The target is the DNA/RNA-binding protein Alba from a Candidatus Bathyarchaeota archaeon.

Target sequence: MSEKEQNKSEESDVENKEAAEEKKAESRKKSSKASKEQNVVYVGNKPPMNYVMAVITAFNMGNGTEVTLKARGRAISTAVDVAEITRNRFLKDTKVHAISIGTEEITPREGGNPRNVSTMEISLKE

Starting binder sequence: SEEDVRLHAEMLRLLEEAFEKLGPRAARMARRIVRQEKRIIREEREQGDDEELDELLRRLDRFERRIDAQ

The predicted pose of the binder on its target:
């Protein structure tokens, strides 16, 4: 009987415990640092109003006065739409505080060559 | 004006959906957003009568009563 099978079982148990502990730590961190990390909305391919709702929710639930939209590639246009709808139609005291642009390398899951995609972050602040 | 009505209607639909999923946990957040929406829509009404905006205000009132019944 090999010790390798015991080591595999223990590694699986450790990974499960680490996931559970990370959940608990994340819950406890919500009081200060976690609120800044939870004030980020990642914009994808859902309808823009879903992200508008997420931003409004973040402002209404959060302890901070700042929410950041993050987007890559074609989602950048959606992120600008979301920021504009939010501040012009729903949260009229909110302003665009900062805009950052960049480039990120993405490797497709099916394999193939890595690609560069444009990125944007839009910070909205009361 | 028609675009504003559509955006507010979609916001209310999404908010109602969130409240159905989360129940009392979302009550405080939902109530705050409903009150914000009512203020915005009332300001838009001040620029002229709008039957669609009036219907949205009635929908918001009904939803707020559902939240308060929790």
């Amino acid at each position: 009987m090999s010790e390798k099978e015991q080591n595999k079982s223990e590694e699986s148990d450790v990974e499960n415990k680490e996931a559970a502990e990370e959940k608990k730590a994340e819950s406890r961190k919500k009081s200060s640092k976690a609120s800044k990390e939870q004030n980020v909305v990642y914009v994808g391919n859902k309808p823009p109003m879903n992200y508008v709702m997420a931003v409004i929710t973040a402002f209404n639930m959060g302890n901070g006065t700042e929410v950041t939209l993050k987007a890559r590639g074609r989602a950048i246009s959606t992120a600008v739409d979301v920021a504009e709808i939010t501040r012009n139609r729903f949260l009229k005291d909110t302003k665009v505080h900062a805009i950052s642009i960049g480039t990120e390398e993405i490797t497709p899951r099916e394999g193939g060559n890595p690609r560069n995609v444009s990125t944007m972050e839009i910070s909205l602040k009361e | 004006s028609e675009e504003d009505v559509r955006l507010h209607a979609e916001m209310l639909r999404l908010l109602e959906e969130a409240f159905e999923k989360l129940g009392p946990r979302a009550a405080r957040m939902a109530r705050r957003i409903v009150r914000q929406e009512k203020r915005i829509i009332r300001e838009e009404r001040e620029q002229g009568d709008d039957e669609e905006l009036d219907e949205l205000l009635r929908r918001l009132d009904r939803f707020e009563r559902r939240i308060d019944a929790q």

All structures and binding outcomes here are computed predictions, and none has been measured in an experiment.

The first trial is L7N, and the variant is predicted to bind far worse than the starting design, which serves as the running best. Leu7, in the binder's first helix, rests against Met49 and Phe90 of the target. With asparagine there, the binder has no reliable placement on the target. A short, polar amide is probably a poor partner for these two greasy side chains.

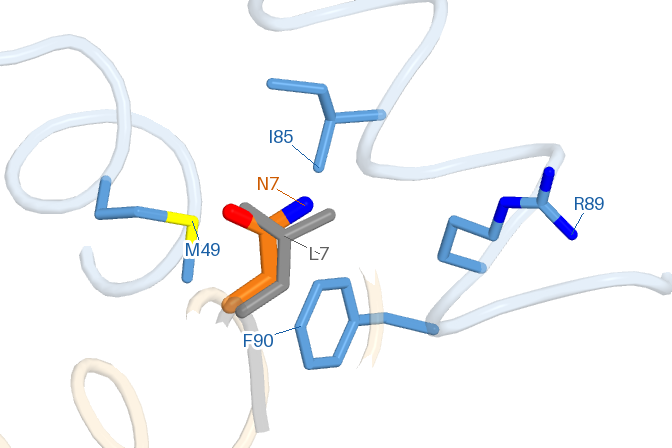
L7N beside target Met49, Ile85, Arg89 and Phe90, with the old side chain in gray, the new one in orange and the target's residues in blue. Throughout, dashed lines are the polar contacts of just the one model drawn; some don't hold up in repeat predictions, and the text doesn't count them.

After L14M, predicted binding moves neither up nor down relative to the running best. Leu14, two turns further along the first helix, lies against target Met49, Asn50 and Met53, and methionine keeps the same partners. One nonpolar side chain of moderate size seems able to stand in for another here. With nothing gained, the leucine stays.

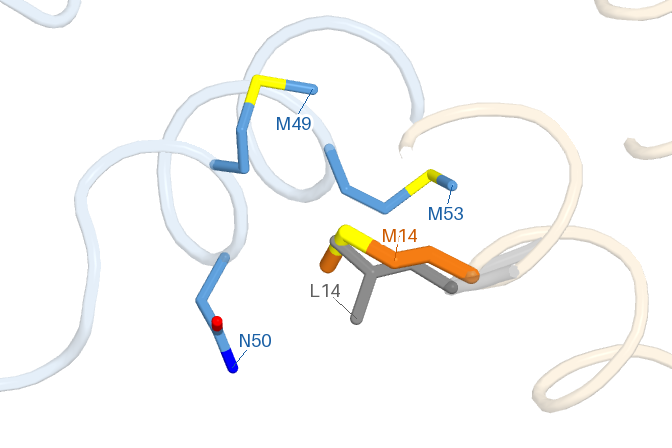
L14M with target Met49, Asn50 and Met53.

The prediction for I33Y is that binding is sharply down. Ile33, in the binder's second helix, touches target Ile56. Tyrosine does too, but binder Met11 loses its own contact with Ile56, while binder Leu7 picks up target Arg89. The larger ring may crowd the space between the binder and the target and so shift the first helix.

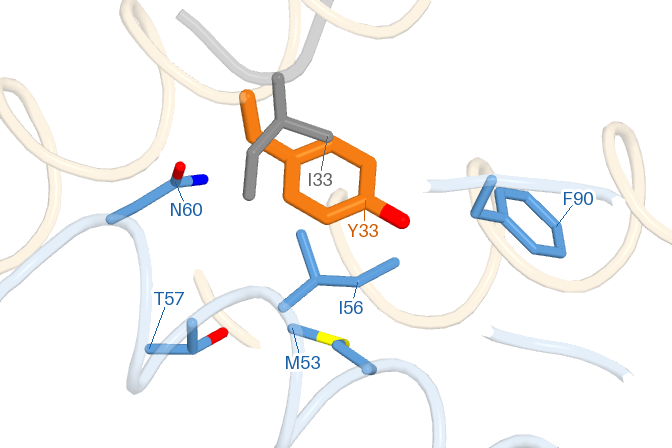
I33Y with target Met53, Ile56, Thr57, Asn60 and Phe90.

L14E is expected to make the binder far inferior to the running best. Where leucine meets target Met49, Asn50 and Met53, glutamate leaves the model unable to settle on a bound arrangement. Burying a carboxylate between methionines would strip it of water without offering an opposite charge, which is the likely problem.

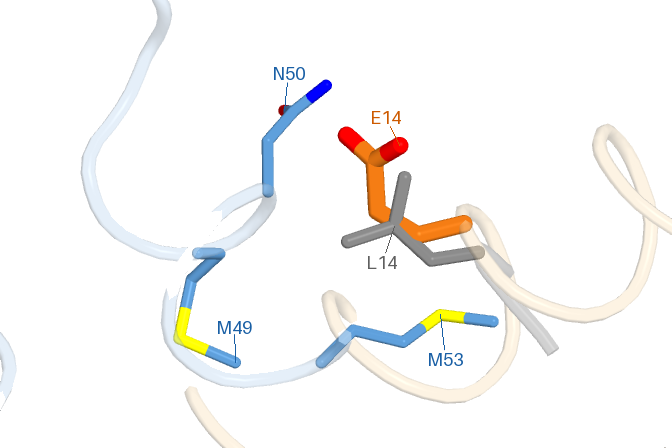
L14E with target Met49, Asn50 and Met53.

The L7Q variant is modelled as engaging the target much less strongly than the running best does. No trustworthy complex emerges to replace the one in which Leu7 touches target Met49 and Phe90. Glutamine reaches further than asparagine and fares similarly, which points to polarity more than length as the difficulty.

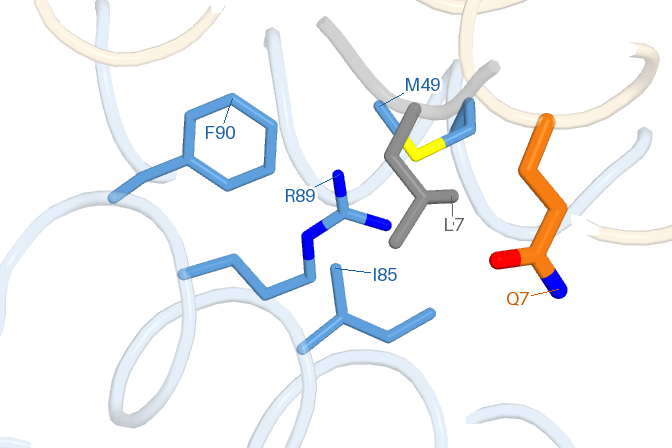
L7Q with target Met49, Ile85, Arg89 and Phe90.

The L7R variant also binds far worse, according to the prediction, and its position on the target is uncertain. Arginine has a long hydrocarbon stem, but that apparently cannot replace leucine against target Met49 and Phe90. Its positive tip would also sit near target Arg89, where repulsion could add to the cost.

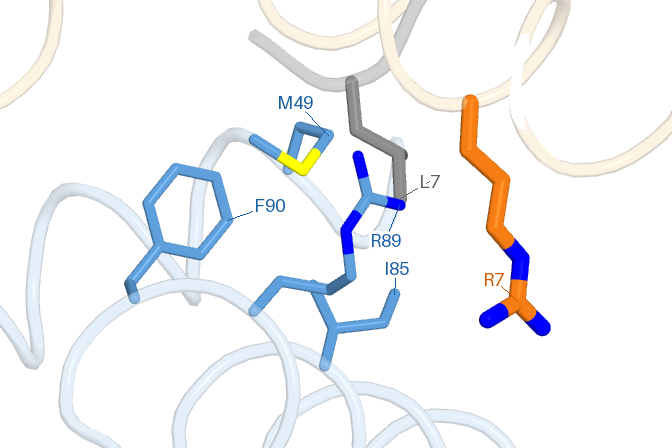
L7R with target Met49, Ile85, Arg89 and Phe90.

With L14W, computed binding moves steeply downward from the running best, and the model finds no convincing way to seat the binder. Tryptophan is largely nonpolar, like the leucine and methionine that fit against target Met49, Asn50 and Met53, but it is much bigger and more rigid. The site appears to limit size as well as charge.

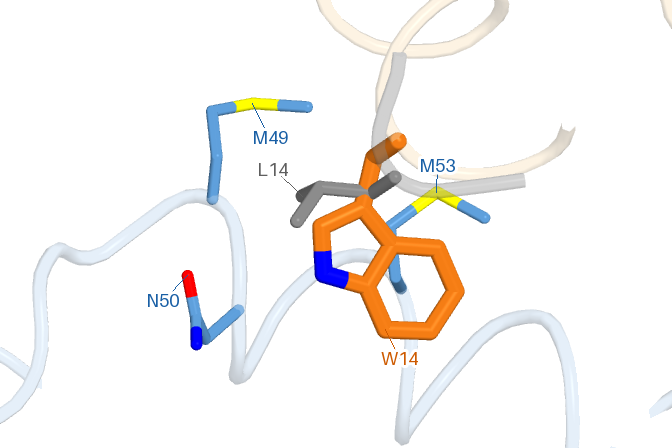
L14W with target Met49, Asn50 and Met53.

For E37I, the call is that predicted binding is down. Glu37, in the binder's second helix, leans on target Phe90, whereas isoleucine makes no lasting contact with the target. Binder His8 gains a hydrogen bond to the backbone of target Arg89, but the design still falls behind. The shorter, branched isoleucine may lack the reach of glutamate, so a greasier residue here does not bring better contact.

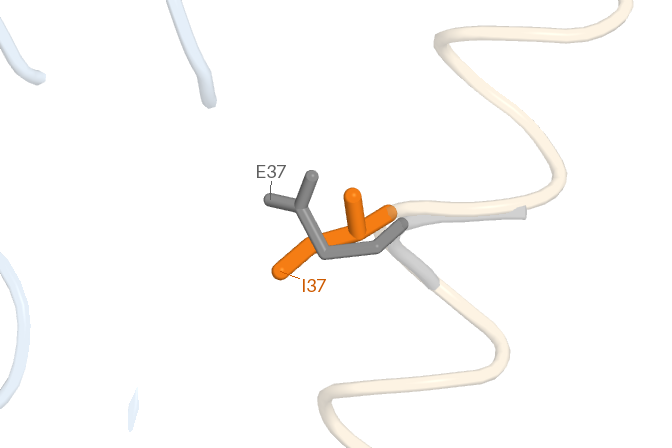
E37I, with the old binder laid onto the new pose and no target residue near enough to be drawn.

L7Y puts the binder on par with the running best in predicted binding. Tyrosine keeps leucine's contacts with target Met49 and Phe90 and extends to Ile85 and Arg89, while binder Glu3 forms a salt bridge with that arginine. Unlike the amides and arginine, the ring offers a broad nonpolar face, which is probably what this position needs. The added contacts bring no clear gain, and the mutation is not kept.

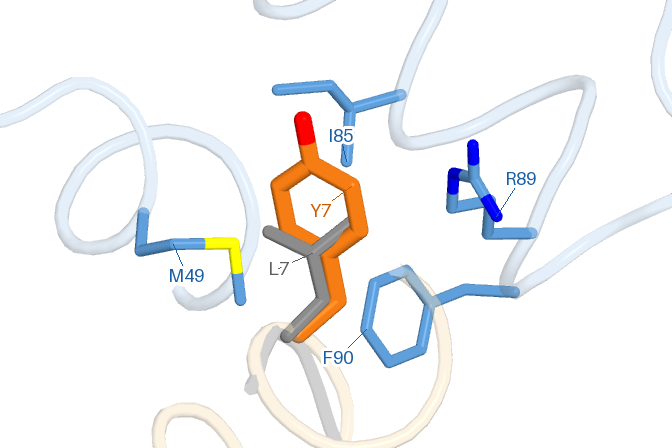
L7Y with target Met49, Ile85, Arg89 and Phe90.

The M11F variant is predicted to engage the target more strongly than the running best does. Met11 sits in the middle of the first helix's binding face, among target Met49, Val52, Met53, Ile56 and Phe90. Phenylalanine keeps all of these but Val52. Around it, binder Leu7 reaches target Arg89, binder His8 hydrogen-bonds to that residue's backbone, and binder Met29 meets target Asn60, although binder Leu14 slips off target Met53. A flat, rigid, wholly nonpolar ring plausibly fills this hydrophobic patch better than a flexible methionine. M11F is carried forward as the new running best.

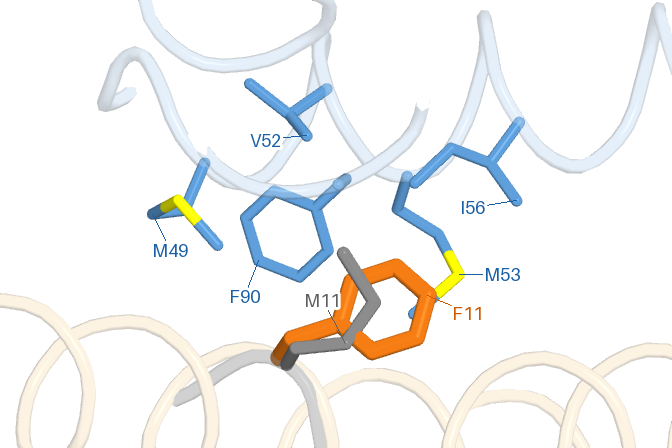
M11F with target Met49, Val52, Met53, Ile56 and Phe90.

On this new background, the L14Q variant is expected to bind far worse. Leu14 now lies against target Met49 and Asn50, and with glutamine the model gives no dependable complex. Glutamine is close to methionine in size and carries no charge, so the result suggests that polarity alone is enough to upset this position, even with target Asn50 nearby as a possible hydrogen-bond partner.

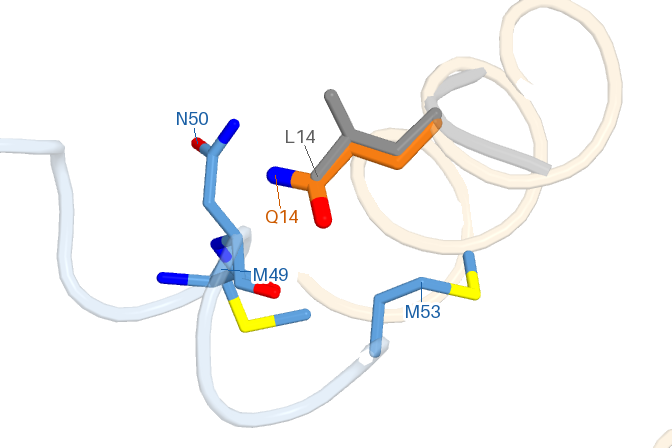
L14Q beside target Met49, Asn50 and Met53, with the variant laid onto the earlier design's pose.

Modelled binding after E10F moves far downward relative to the running best. Glu10, in the binder's first helix, rests against target Met49, and the phenylalanine variant cannot be placed with any confidence. The old contact does little to explain this, since a ring might be expected to suit methionine. Glutamate may be able to touch Met49 with its stem and turn its charge toward water, in a spot too tight for a rigid ring.

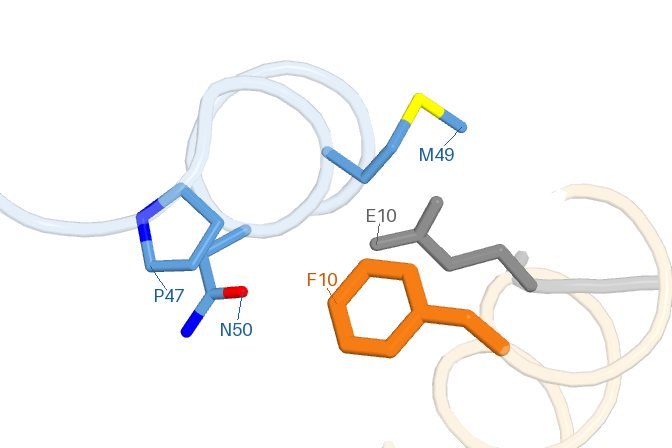
E10F with target Pro47, Met49 and Asn50.

The computed call for L15W is that binding is down. Leu15, in the binder's first helix, touches target Met53, and tryptophan keeps that contact without adding another. The contacts therefore do not account for the drop, though the bulky ring may be awkward to accommodate.

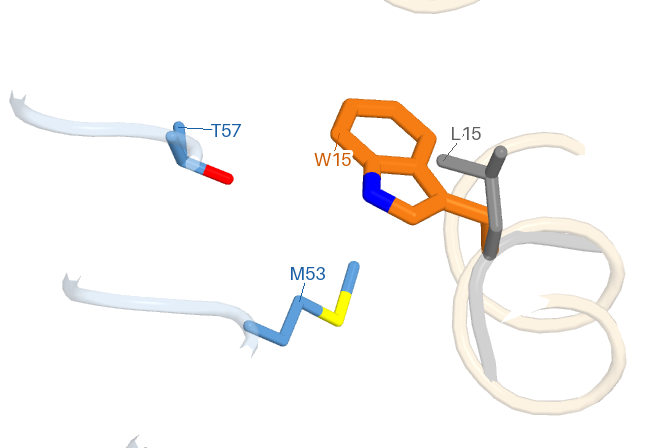
L15W beside target Met53 and Thr57, with the old binder laid onto the new pose.

L7E leaves the binder far inferior to the running best in predicted binding. Leu7 at this stage lies against target Arg89 and Phe90. Glutamate could in principle pair with the arginine, yet no credible bound structure results. As with asparagine, glutamine and arginine, losing the nonpolar surface next to Phe90 seems to outweigh anything a polar group can offer.

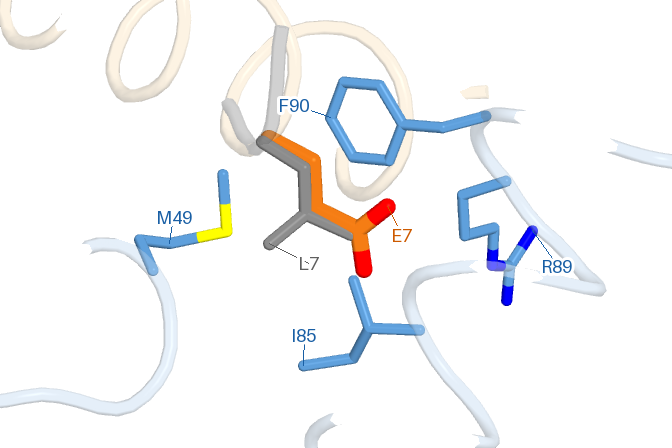
L7E beside target Met49, Ile85, Arg89 and Phe90, with the variant laid onto the earlier design's pose.

The F11Y variant is computed to engage the target much less strongly than the running best does. Tyrosine touches the same target residues as phenylalanine: Met49, Met53, Ile56 and Phe90. Its neighbors suffer, however, as binder Leu7 and His8 lose their links to target Arg89 and binder Leu15 leaves target Met53. The only chemical difference is a hydroxyl, which probably finds neither room nor a partner in this greasy patch and nudges the helix out of place.

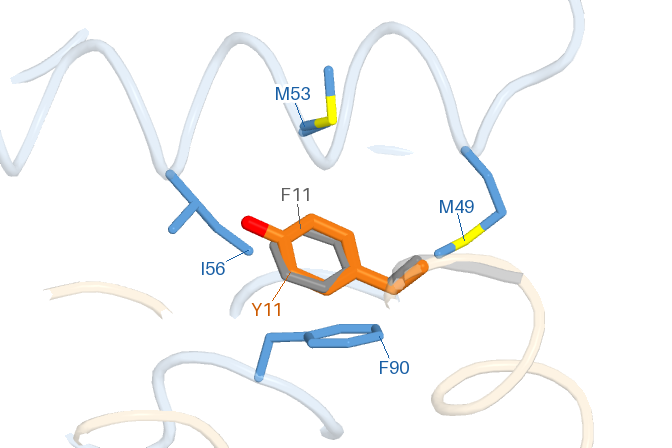
F11Y with target Met49, Met53, Ile56 and Phe90.

The F11I variant is predicted to bind far worse, with no well-defined position on the target. Isoleucine is nonpolar, but it is shorter than either phenylalanine or methionine and branches close to the backbone. It likely cannot span target Met49, Met53, Ile56 and Phe90. Taken with the tyrosine result, this suggests that binder position 11 needs both reach and a nonpolar tip.

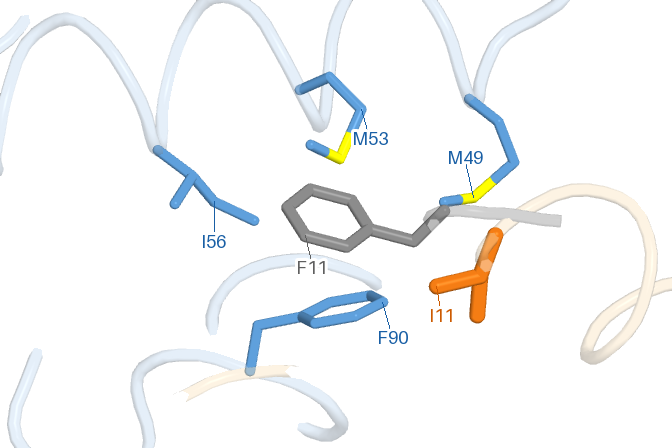
F11I with target Met49, Met53, Ile56 and Phe90.

After H8Q, predicted binding moves a long way downward from the running best. His8, in the binder's first helix, touches target Phe90 and hydrogen-bonds to the backbone of target Arg89. Glutamine keeps the Phe90 contact but loses the bond, and a new hydrogen bond from binder Arg32 to target Asn60 does not compensate. The histidine ring may hold its polar group at an angle that a flexible amide does not maintain.

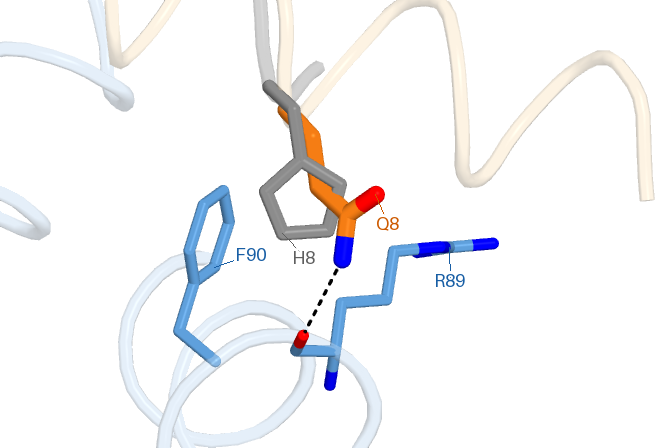
H8Q with target Arg89 and Phe90.

For E44L, the prediction is that binding is up. Glu44, in the binder's second helix, forms a salt bridge with Lys92 in a target loop, and leucine only grazes that lysine. Elsewhere, binder Glu3 comes to rest against target Arg89, binder Asp4 loses its close packing with that arginine, and binder Glu37 leaves target Phe90. These changes do not readily explain the gain. An exposed salt bridge is often worth little, and leucine may help by stabilizing the helix. E44L joins M11F in the running best.

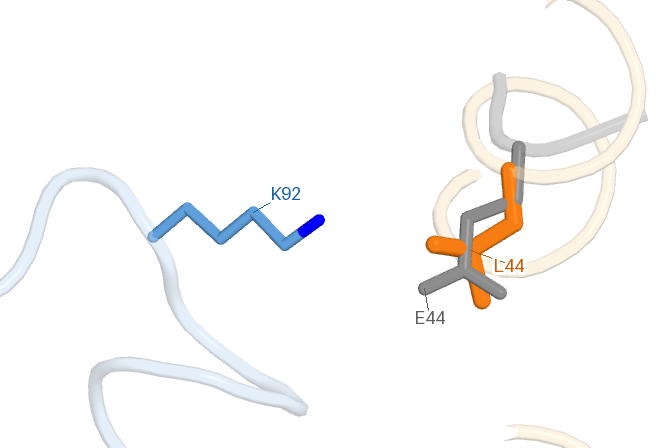
E44L beside target Lys92, with the old binder laid onto the new pose.

L15I is expected to leave the binder on par with the running best. Leucine sits against target Met53, while isoleucine makes only a glancing contact with it. Weakening this contact seems to cost little, and given the earlier drop with tryptophan, modest size may matter more here than a close fit to Met53. The leucine is retained.

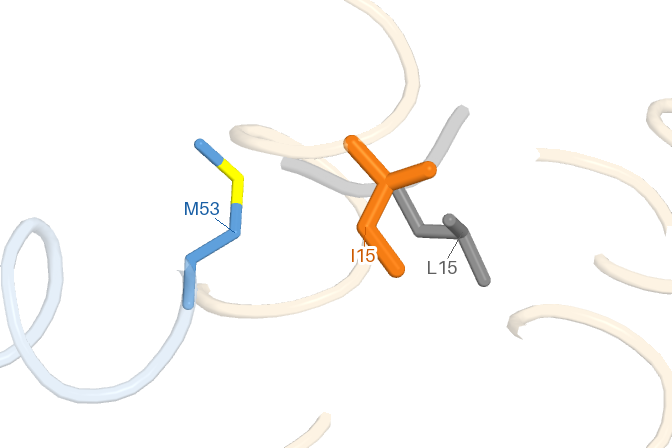
L15I with target Met53.

The best design overall carries M11F and E44L. It is predicted to bind far better than the starting design, and its modelled interface is a confident one.

Final binder sequence: SEEDVRLHAEFLRLLEEAFEKLGPRAARMARRIVRQEKRIIRELREQGDDEELDELLRRLDRFERRIDAQ

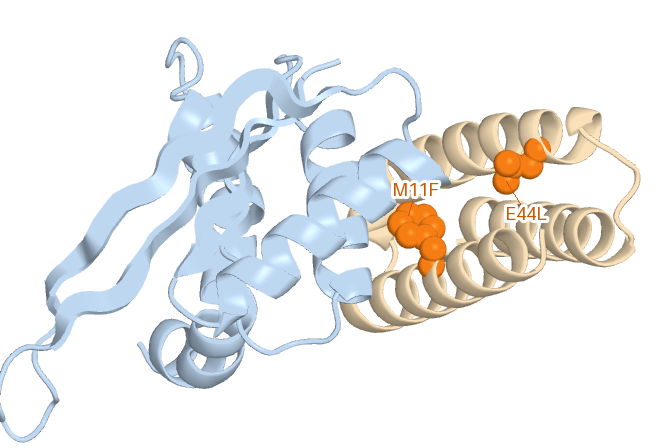
The whole final complex, with the target in pale blue, the binder in pale orange and the side chains that differ from the start as orange spheres.

The predictions favor a binder that covers the target's hydrophobic patch of Met49, Met53, Ile56 and Phe90 with well-sized nonpolar side chains from its first helix. At the center, binder position 11 does best with phenylalanine, ahead of methionine and far ahead of tyrosine or isoleucine. Position 7, beside target Arg89 and Phe90, needs a substantial nonpolar surface, supplied by leucine or, on the starting background, tyrosine. Position 14, against target Met49, Asn50 and Met53, suits leucine or methionine, and position 15 accepts leucine or isoleucine.

Around that core, the predictions favor keeping binder His8 for its hydrogen bond to the backbone of target Arg89, along with Glu10, Ile33 and Glu37, though each was tested against only a single alternative. Leucine is preferred to glutamate at binder position 44, despite the lost salt bridge. The final model also has binder Asp4 paired with target Arg89, binder Arg32 and Gln36 hydrogen-bonded to target Asn60, binder Met29 against target Thr57 and Met61, and binder Ile40 against target Phe90, but no trial tests those positions directly. The changes to avoid, by these predictions, are amides or charges at binder positions 7 and 14, a hydroxyl or a short branched side chain at 11, and bulky aromatic rings at 10, 14, 15 and 33.